# An antibody Fv against a HicA family toxin

A glutamate on a loop of the target, a type II toxin-antitoxin HicA family toxin, places a negative charge near a hydrophobic patch between helices. Our antibody Fv spans both features. Every structure, and the effect of every mutation, is inferred from computer predictions rather than measured.

Target: MKPPLLSGNEIIHAFLRAGYIKVGQRGSHVKLFLPAEQITLVVPNHREVDRWTLKGILKDAGIPVEKFIQLLK

Starting Fv: VH: QVQLVQSGAEVKKPGASVKVSCKASGYTDTGLIIHWVRQAPGQGLEWIGKIDTVFEYPHFNQKFEDRATLTVDRSTSTVYMELSSLRSEDTAVYYCAKSENLALDYWGQGTTVTVSS VL: DIQMTQSPSSLSASVGDRVTITCRTSGNIKKGLAWYQQKPGKAPKLLIYNANKLADAVPSRFSGSGSGTDYTLTISSLQPEDFATYYCQHSNLYSSTFGGGTKVEIK

Structure prediction before any mutation:
């Protein structure tokens, strides 16, 4: 059994803890920015975020999936 | 605002390991990206690696990948750099530094590590 | 990996001179370059980030320029306190590299 999909809010909150700041939003898509590394992420704030979308966000952030999951729990 | 205070000088024999600490203070409860840089006597700056204090995931200079370990103790806001299998050429001042705008804006005071027989 | 070639390795100049230091990269780093000043026995100090942005509390006589693979640090009017070694640095998400350094000596 695969773990449940993450919400956009859970993903956004984890990145806020890591020092990202919200710099904009268009519809459900929240734009986050990390000044330290000059990284921009766009997170769809949906109740369930597609696993392919999360993988893309994490690749852009340079963080392995397992480390991201550890942050959430 | 941010202050980085490093542990004191170390004298080691070849083949030993050293663990240098870098305590961060003066920041909010958000994460930092901490880099480690060394400088051998009379030499330039050499990047060792970096670690995100929230995700605790390091990236290394390939030269150090098999000997260096970066860890975080979030409860004390301290980052550690451990270098194993020490050689005389590892004698250097070791710095921790904070990333901002892909640059290192605050630096620790440095930790002298001397490796001698 | 990006290789950084910094030149010259050393130079001598007089107070009031315009000094330029160059950093050449093996690939396009899209202005992801910083400059540092280091005095003997001290940690490096950030001068310039993102190739041309002046760091806080850095005197305006320091400036950075360049794009692609060619970058320069300029000191418009050298002061006695500018005697130091200067380093360029490139960083990305995964890694960082320093140039070899330029020692600036005041005549």
């Amino acid at each position: 059994m695969k773990p449940p999909l993450l919400s956009g809010n859970e993903i956004i909150h984890a990145f806020l803890r890591a020092g990202y700041i919200k710099v904009g939003q268009r519809g459900s898509h929240v734009k986050l920015f990390l000044p330290a590394e000059q990284i921009t992420l766009v997170v769809p704030n949906h109740r369930e975020v597609d696993r392919w979308t999360l993988k893309g966000i994490l690749k852009d952030a340079g963080i392995p999936v397992e480390k991201f999951i550890q942050l959430l729990k | 605002q941010v202050q980085l205070v490093q542990s004191g000088a170390e004298v080691k024999k070849p083949g030993a390991s050293v663990k240098v600490s870098c305590k961060a203070s003066g920041y909010t409860d958000t994460g930092l990206i901490i880099h480690w840089v060394r400088q051998a006597p009379g030499q330039g700056l050499e990047w060792i690696g970096k670690i995100d204090t929230v995700f605790e995931y390091p990236h290394f200079n390939q030269k150090f990948e098999d000997r260096a370990t970066l860890t975080v103790d979030r409860s004390t806001s301290t980052v550690y750099m451990e270098l194993s299998s020490l050689r005389s050429e590892d004698t250097a001042v070791y710095y921790c530094a904070k990333s901002e705008n892909l640059a290192l804006d605050y630096w620790g005071q440095g930790t002298t590590v001397t490796v001698s027989s | 990996d990006i290789q950084m070639t910094q030149s010259p390795s050393s130079l001598s100049a007089s107070v009031g001179d315009r000094v330029t230091i160059t950093c050449r990269t093996s690939g396009n780093i899209k202005k992801g370059l910083a400059w540092y000043q280091q005095k003997p026995g001290k940690a490096p100090k950030l001068l310039i980030y993102n190739a041309n942005k002046l760091a806080d509390a850095v005197p305006s006589r320091f400036s950075g320029s360049g794009s692609g693979t060619d970058y320069t640090l300029t000191i418009s009017s050298l002061q006695p306190e500018d005697f130091a070694t200067y380093y360029c640095q490139h960083s990305n998400l995964y890694s960082s590299t320093f140039g070899g350094g330029t020692k600036v000596e005041i005549k």

Numbering is sequential along each chain. Binder residues are labelled VH or VL, and unlabelled residues are the target's. Initially, that glutamate, E37, forms a salt bridge with VH K50, while VH F55 fills the patch. Each candidate is compared with the baseline, the best design so far.

## The helix edge and the E37 loop

VH V54S + VL N92T probably leaves the Fv binding far less tightly. In the baseline, VH V54 lies against R17, A18 and L71, and VL N92 grazes E37. The candidate has no reliable pose, so the cause is unclear.

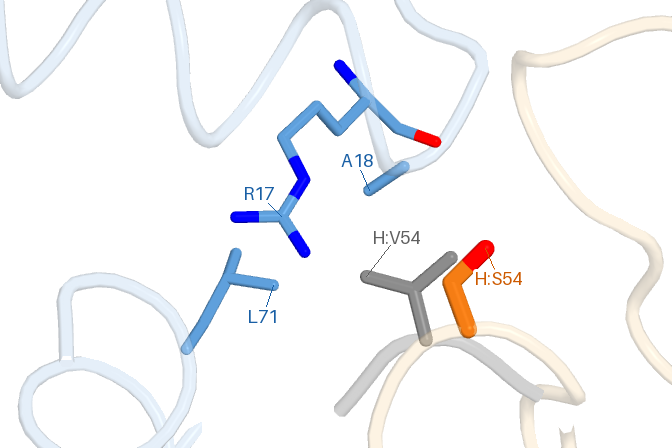
VH V54S overlaid on the baseline pose near R17, A18 and L71, with the old side chain gray, the new orange and target residues blue. Throughout, dashed lines are the polar contacts of just the one model drawn; the description keeps to bonds found in a majority of the models.

For VH T30A + VH N101M, the predicted verdict is strongly destabilizing for binding. VH T30 only skims the target, whereas VH N101 hydrogen-bonds to Q38 and the P35 and A36 backbone. Methionine lacks asparagine's amide, but no dependable pose emerges to show whether that matters.

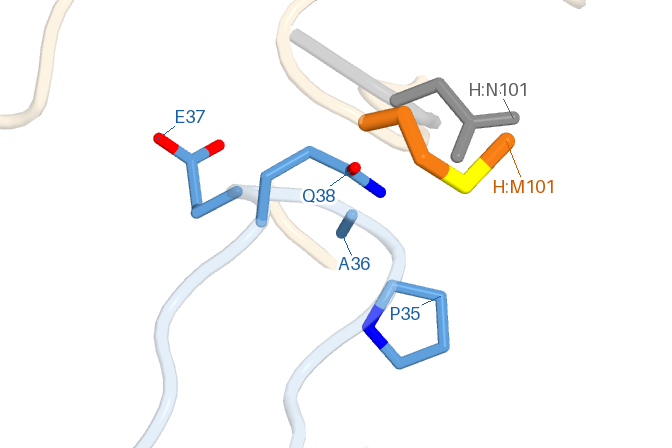
VH N101M overlaid on the baseline pose along P35 to Q38.

Here is what VH T30A + VH N101M + VL L93K does: it raises predicted affinity, and becomes the baseline. Only VL L93K separates it from the previous candidate, so the lysine makes the difference in this background. Leucine touched A61 and G62; lysine reaches I39 and D60 and hydrogen-bonds to the D60 backbone, plausibly anchoring the pose. VH A30 stays marginal, VH M101 keeps the backbone bonds while resting against P35 and Q38, and VL N50 gains a bond to Q38.

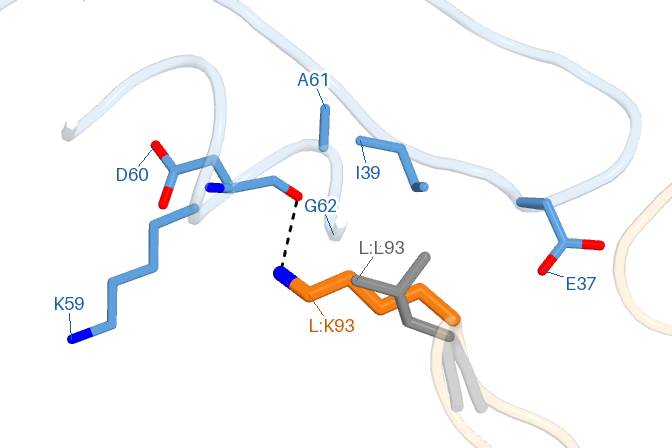
VL L93K near I39, D60, A61 and G62.

## CDR-H1 and the rim at P64

Once VH G31S + VH I33A is made, the Fv is expected to grip far more loosely. No convincing pose remains. Serine adds bulk where glycine skirts R17 to G19, and alanine shortens the side chain that covers E37; either could be responsible.

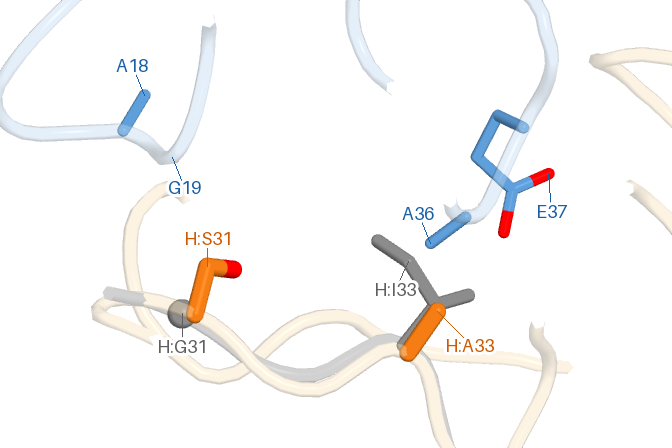
VH G31S + VH I33A near A18, G19, A36 and E37.

VH E56D + VH Y57K + VH M101A gives a much worse predicted binder, with no settled pose. VH E56 makes a backbone hydrogen bond to K67, which aspartate could keep. Likelier costs are losing the VH Y57 ring against P64 and K67, and the methionine's contact with P35 and Q38.

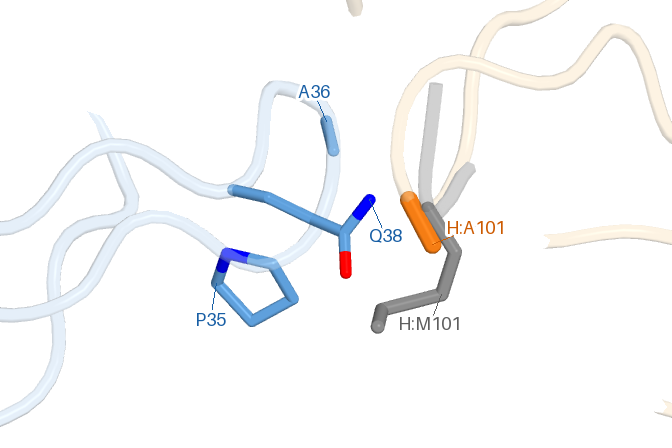
VH M101A overlaid on the baseline pose beside P35, A36 and Q38.

With VH Y57E + VH M101N + VL K93L, complex formation is computed to suffer a large loss. The candidate cannot be placed reliably. It gives up the lysine's bond to D60 and the ring at P64 together, so their costs cannot be separated.

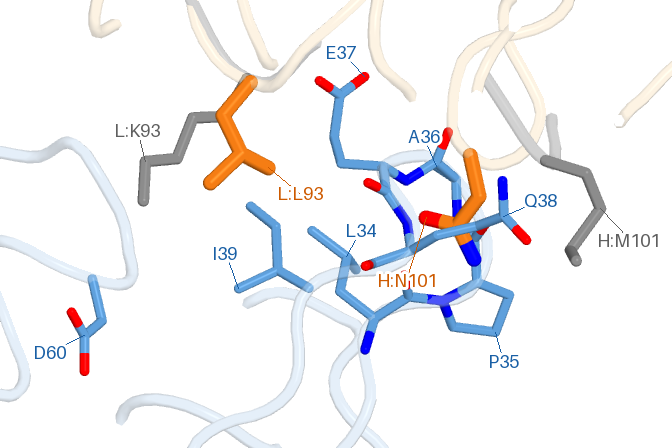
VH M101N + VL K93L overlaid on the baseline pose near Q38, I39 and D60.

## CDR-H3 and the hydrophobic patch

VH A30S + VH S99L + VH L102V probably leaves binding about as tight, and the baseline stays. VH S30 remains peripheral. VH L99 trades hydrogen bonds to A36 and E37 for packing against them, and VH V102 preserves leucine's contacts. The new packing may offset the lost bonds, including that between VL N50 and Q38.

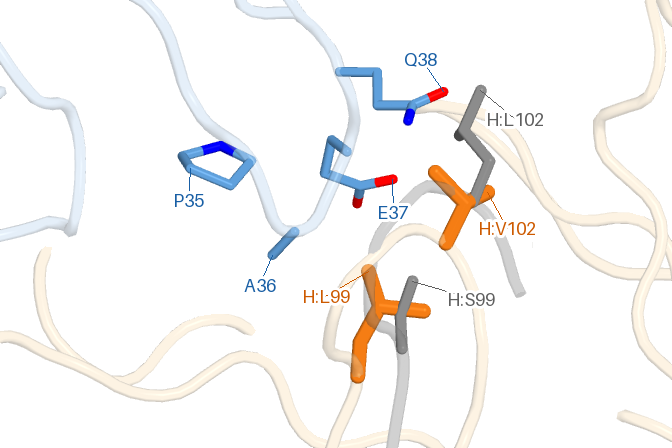
VH S99L + VH L102V along P35 to Q38.

The prediction for VH F55R + VH L102F + VL N50P is strongly destabilizing, with no trustworthy pose. VH F55 nestles among F15, A18, I63, F68 and L71, where arginine's charge is likely unwelcome. Proline also removes the VL N50 bond to Q38, and phenylalanine adds bulk beside E37.

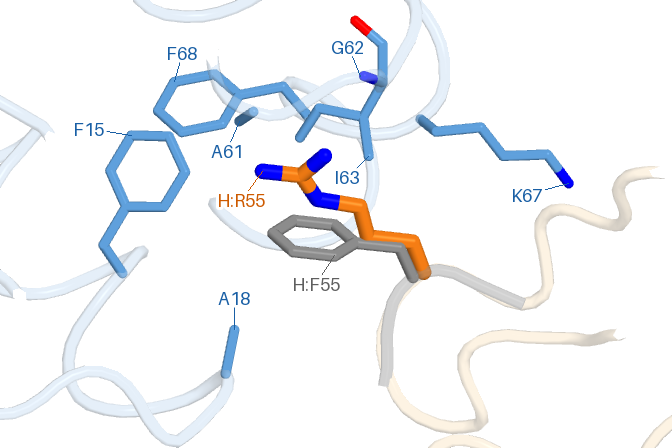
VH F55R overlaid on the baseline pose near F15, A18, I63 and F68.

VH I33A + VH F55D + VH Y57W sharply lowers predicted affinity. No pose is dependable, but burying aspartate in the hydrophobic patch should be costly. The smaller side chain at E37 and larger ring at P64 may contribute.

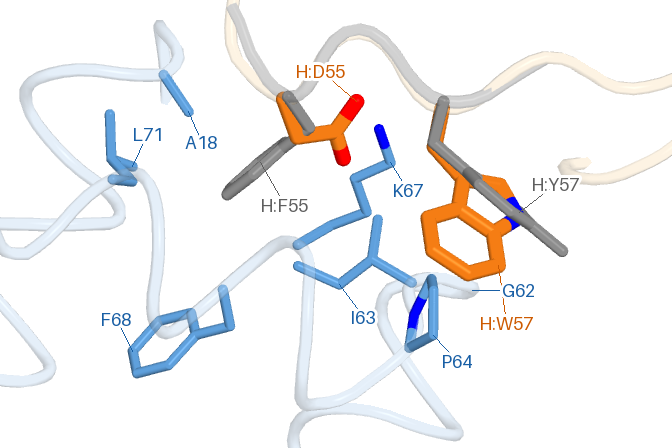
VH F55D + VH Y57W overlaid on the baseline pose near I63, P64, K67 and L71.

Once VH E100P + VH L102F is made, the modelled grip is looser and the pose uncertain. VH E100 only brushes P35 and A36, but proline could distort the neighbouring backbone that bonds to them. Phenylalanine may also fit E37 and Q38 less well than leucine.

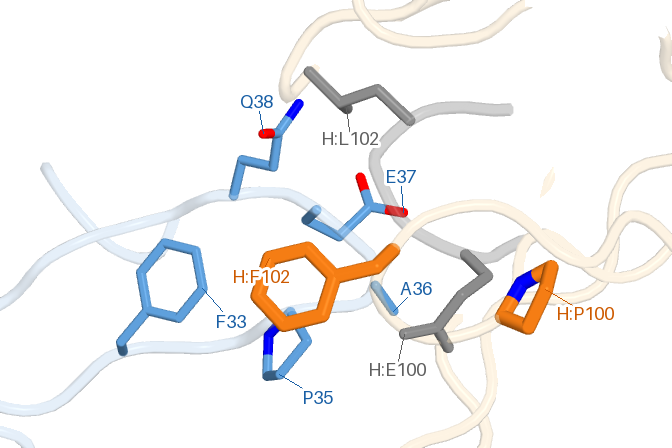
VH E100P + VH L102F overlaid on the baseline pose near P35 to Q38.

VH G31V + VH Y57R + VH L102F makes a far worse predicted binder, again without a credible pose. Valine may crowd the approach to A18, arginine brings like charge toward K67, and the phenylalanine substitution remains entangled with other mutations.

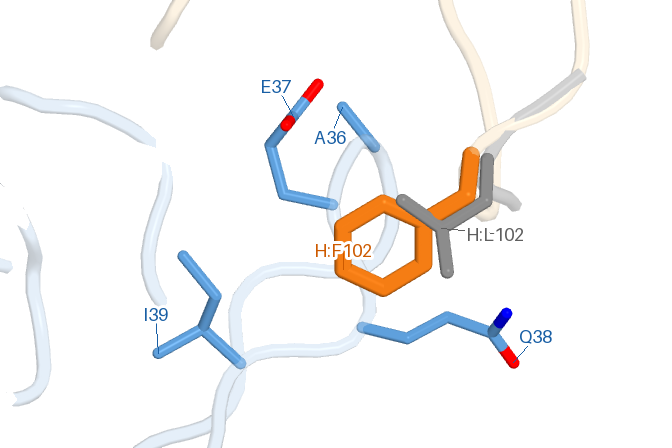
VH L102F overlaid on the baseline pose beside A36 to I39.

## The periphery near R17 and P35

For VH D29R + VH V54S + VL S95R, the computed consequence is a large gain, and all three are carried forward. VH residue 29 shifts its glancing contact from R17 to P35, VH S54 keeps A18 but releases L71, and VL residue 95 still has no steady contact. Elsewhere, VH G31 bonds to the A18 backbone, VH F55 adds K67, and VH R74 no longer sits near the like-charged R17. The Fv may be seated better, though no single mutation earns the credit. VH V54S also appeared in the first candidate, so its context evidently matters.

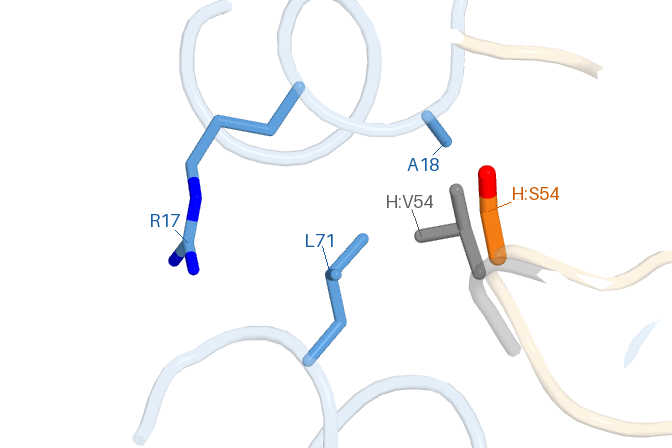
VH V54S beside R17, A18 and L71.

VH P58A + VH E100F probably tightens binding, and becomes the baseline. VH residue 58 has no steady contact before or after, and VH F100 skims P35 and A36 as glutamate did. The effect may be indirect: VH M101 now reaches F33, and backbone hydrogen bonds appear from it to Q38 and from VH E56 to K67.

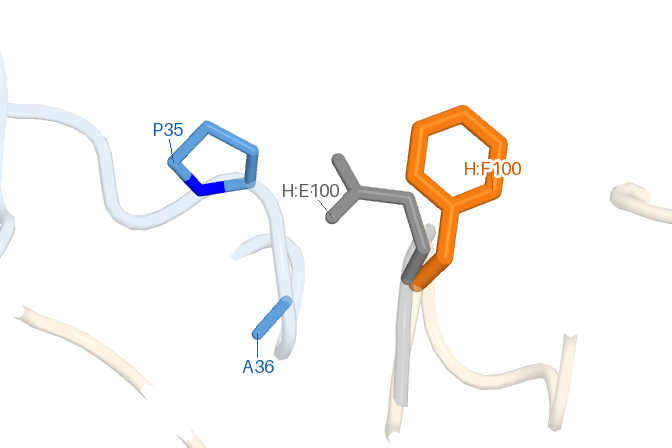
VH E100F beside P35 and A36.

## Around Q38 and I63

The modelled verdict on VH A30S + VH E56L + VH L102F is strongly destabilizing. VH S30 settles against G19, while VH L56 and VH F102 keep their predecessors' contacts. However, VH S99 loses its bond to E37 and VL K31 lets go of Q38, suggesting that the larger ring may disturb its neighbours.

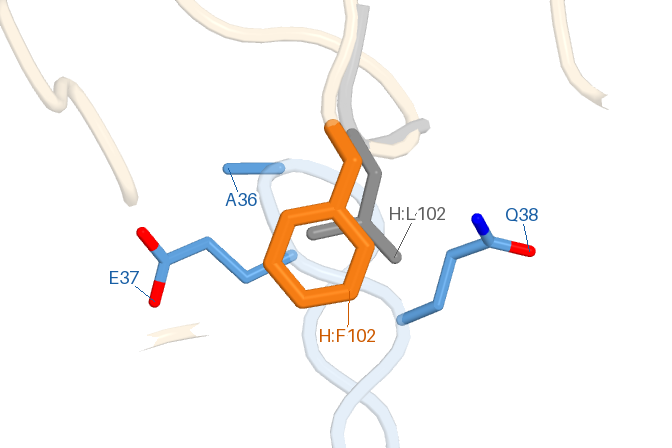
VH L102F beside A36, E37 and Q38.

VH A30T + VH M101N + VL N92S lowers predicted affinity. VH T30 leans on R17, and VL residue 92 still just grazes E37. VH N101 bonds to A36 and Q38 but gives up methionine's packing with F33, P35 and Q38, and its backbone bond to P35. VL K31 and VL N50 also release Q38, so methionine may help organize this corner.

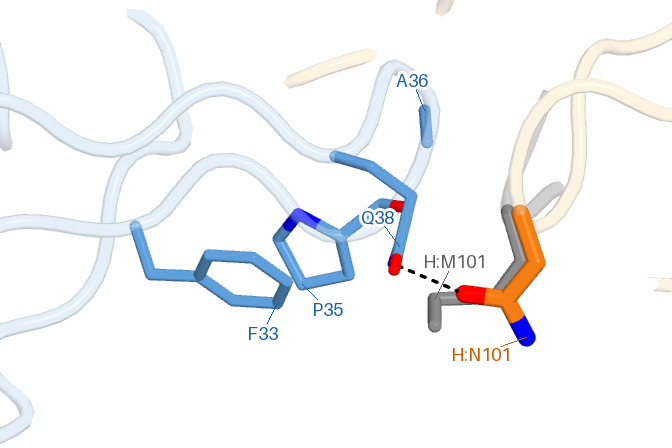
VH M101N near F33, P35, A36 and Q38.

Once VH Y57N + VH L102I is made, the expected grip is far looser. VH N57 bonds to the G62 backbone and touches I63, apparently a poor exchange for tyrosine's contact with P64 and K67. VH I102 retains leucine's contacts, yet the bonds from VH S99 to E37 and VH M101 to A36 disappear, and VH G31 switches from A18 to R17.

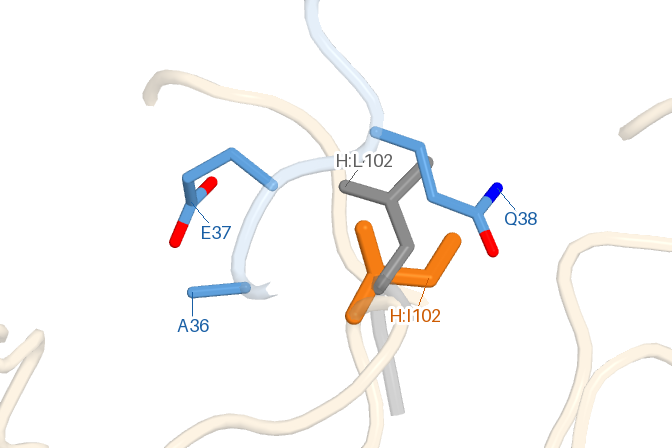
VH L102I beside A36, E37 and Q38.

VH F55L + VL K93L yields a worse predicted binder. VH L55 retains only I63 and L71, suggesting that leucine underfills the patch. VL L93 still touches I39 but cannot make lysine's hydrogen bonds to the K59 and D60 backbone.

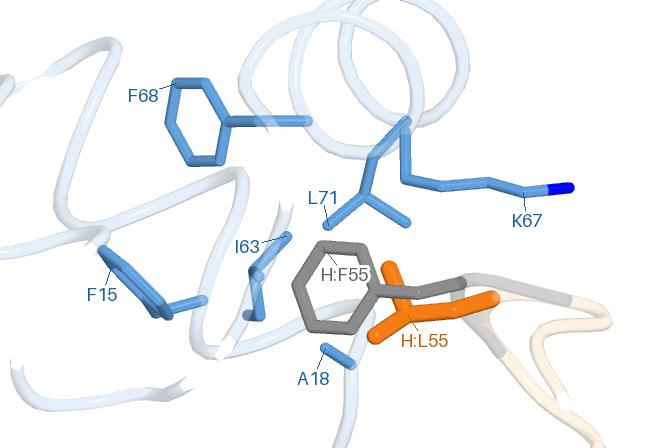
VH F55L among F15, A18, I63, K67, F68 and L71.

## What the target wants

The best design, predicted to bind far better than the start, carries VH D29R + T30A + V54S + P58A + E100F + N101M and VL L93K + S95R.

Final Fv: VH: QVQLVQSGAEVKKPGASVKVSCKASGYTRAGLIIHWVRQAPGQGLEWIGKIDTSFEYAHFNQKFEDRATLTVDRSTSTVYMELSSLRSEDTAVYYCAKSFMLALDYWGQGTTVTVSS VL: DIQMTQSPSSLSASVGDRVTITCRTSGNIKKGLAWYQQKPGKAPKLLIYNANKLADAVPSRFSGSGSGTDYTLTISSLQPEDFATYYCQHSNKYRSTFGGGTKVEIK

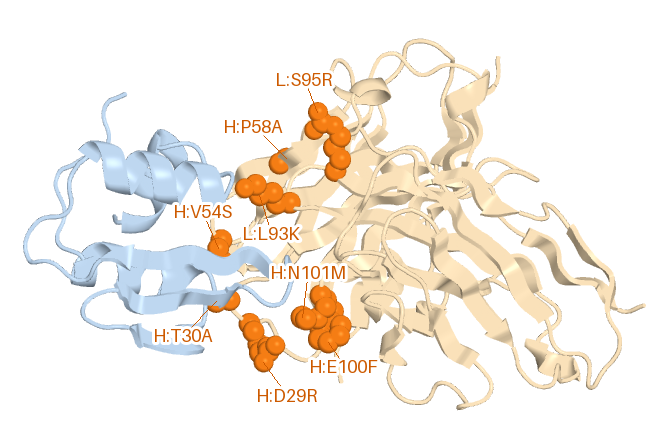
The final complex, with the target pale blue, the binder pale orange and side chains differing from the start as orange spheres.

The predictions favor aromatics at the helices: phenylalanine at VH 55 for the hydrophobic patch and tyrosine at VH 57 for P64 and K67. At the loop, they favor VH K50 and VH I33 around E37, methionine at VH 101, and leucine or perhaps valine at VH 102, with CDR-H3 backbone bonds to P35 and A36. VL K31 and VL N50 hold Q38. Lysine at VL 93, reaching the D60 backbone, has the most direct support.

They disfavor charged or smaller residues at VH 55, replacing VH Y57, enlarging VH G31, trimming VH I33 and phenylalanine at VH 102. Each of those changes comes with other mutations, so these cautions rest on recurring patterns rather than isolated effects.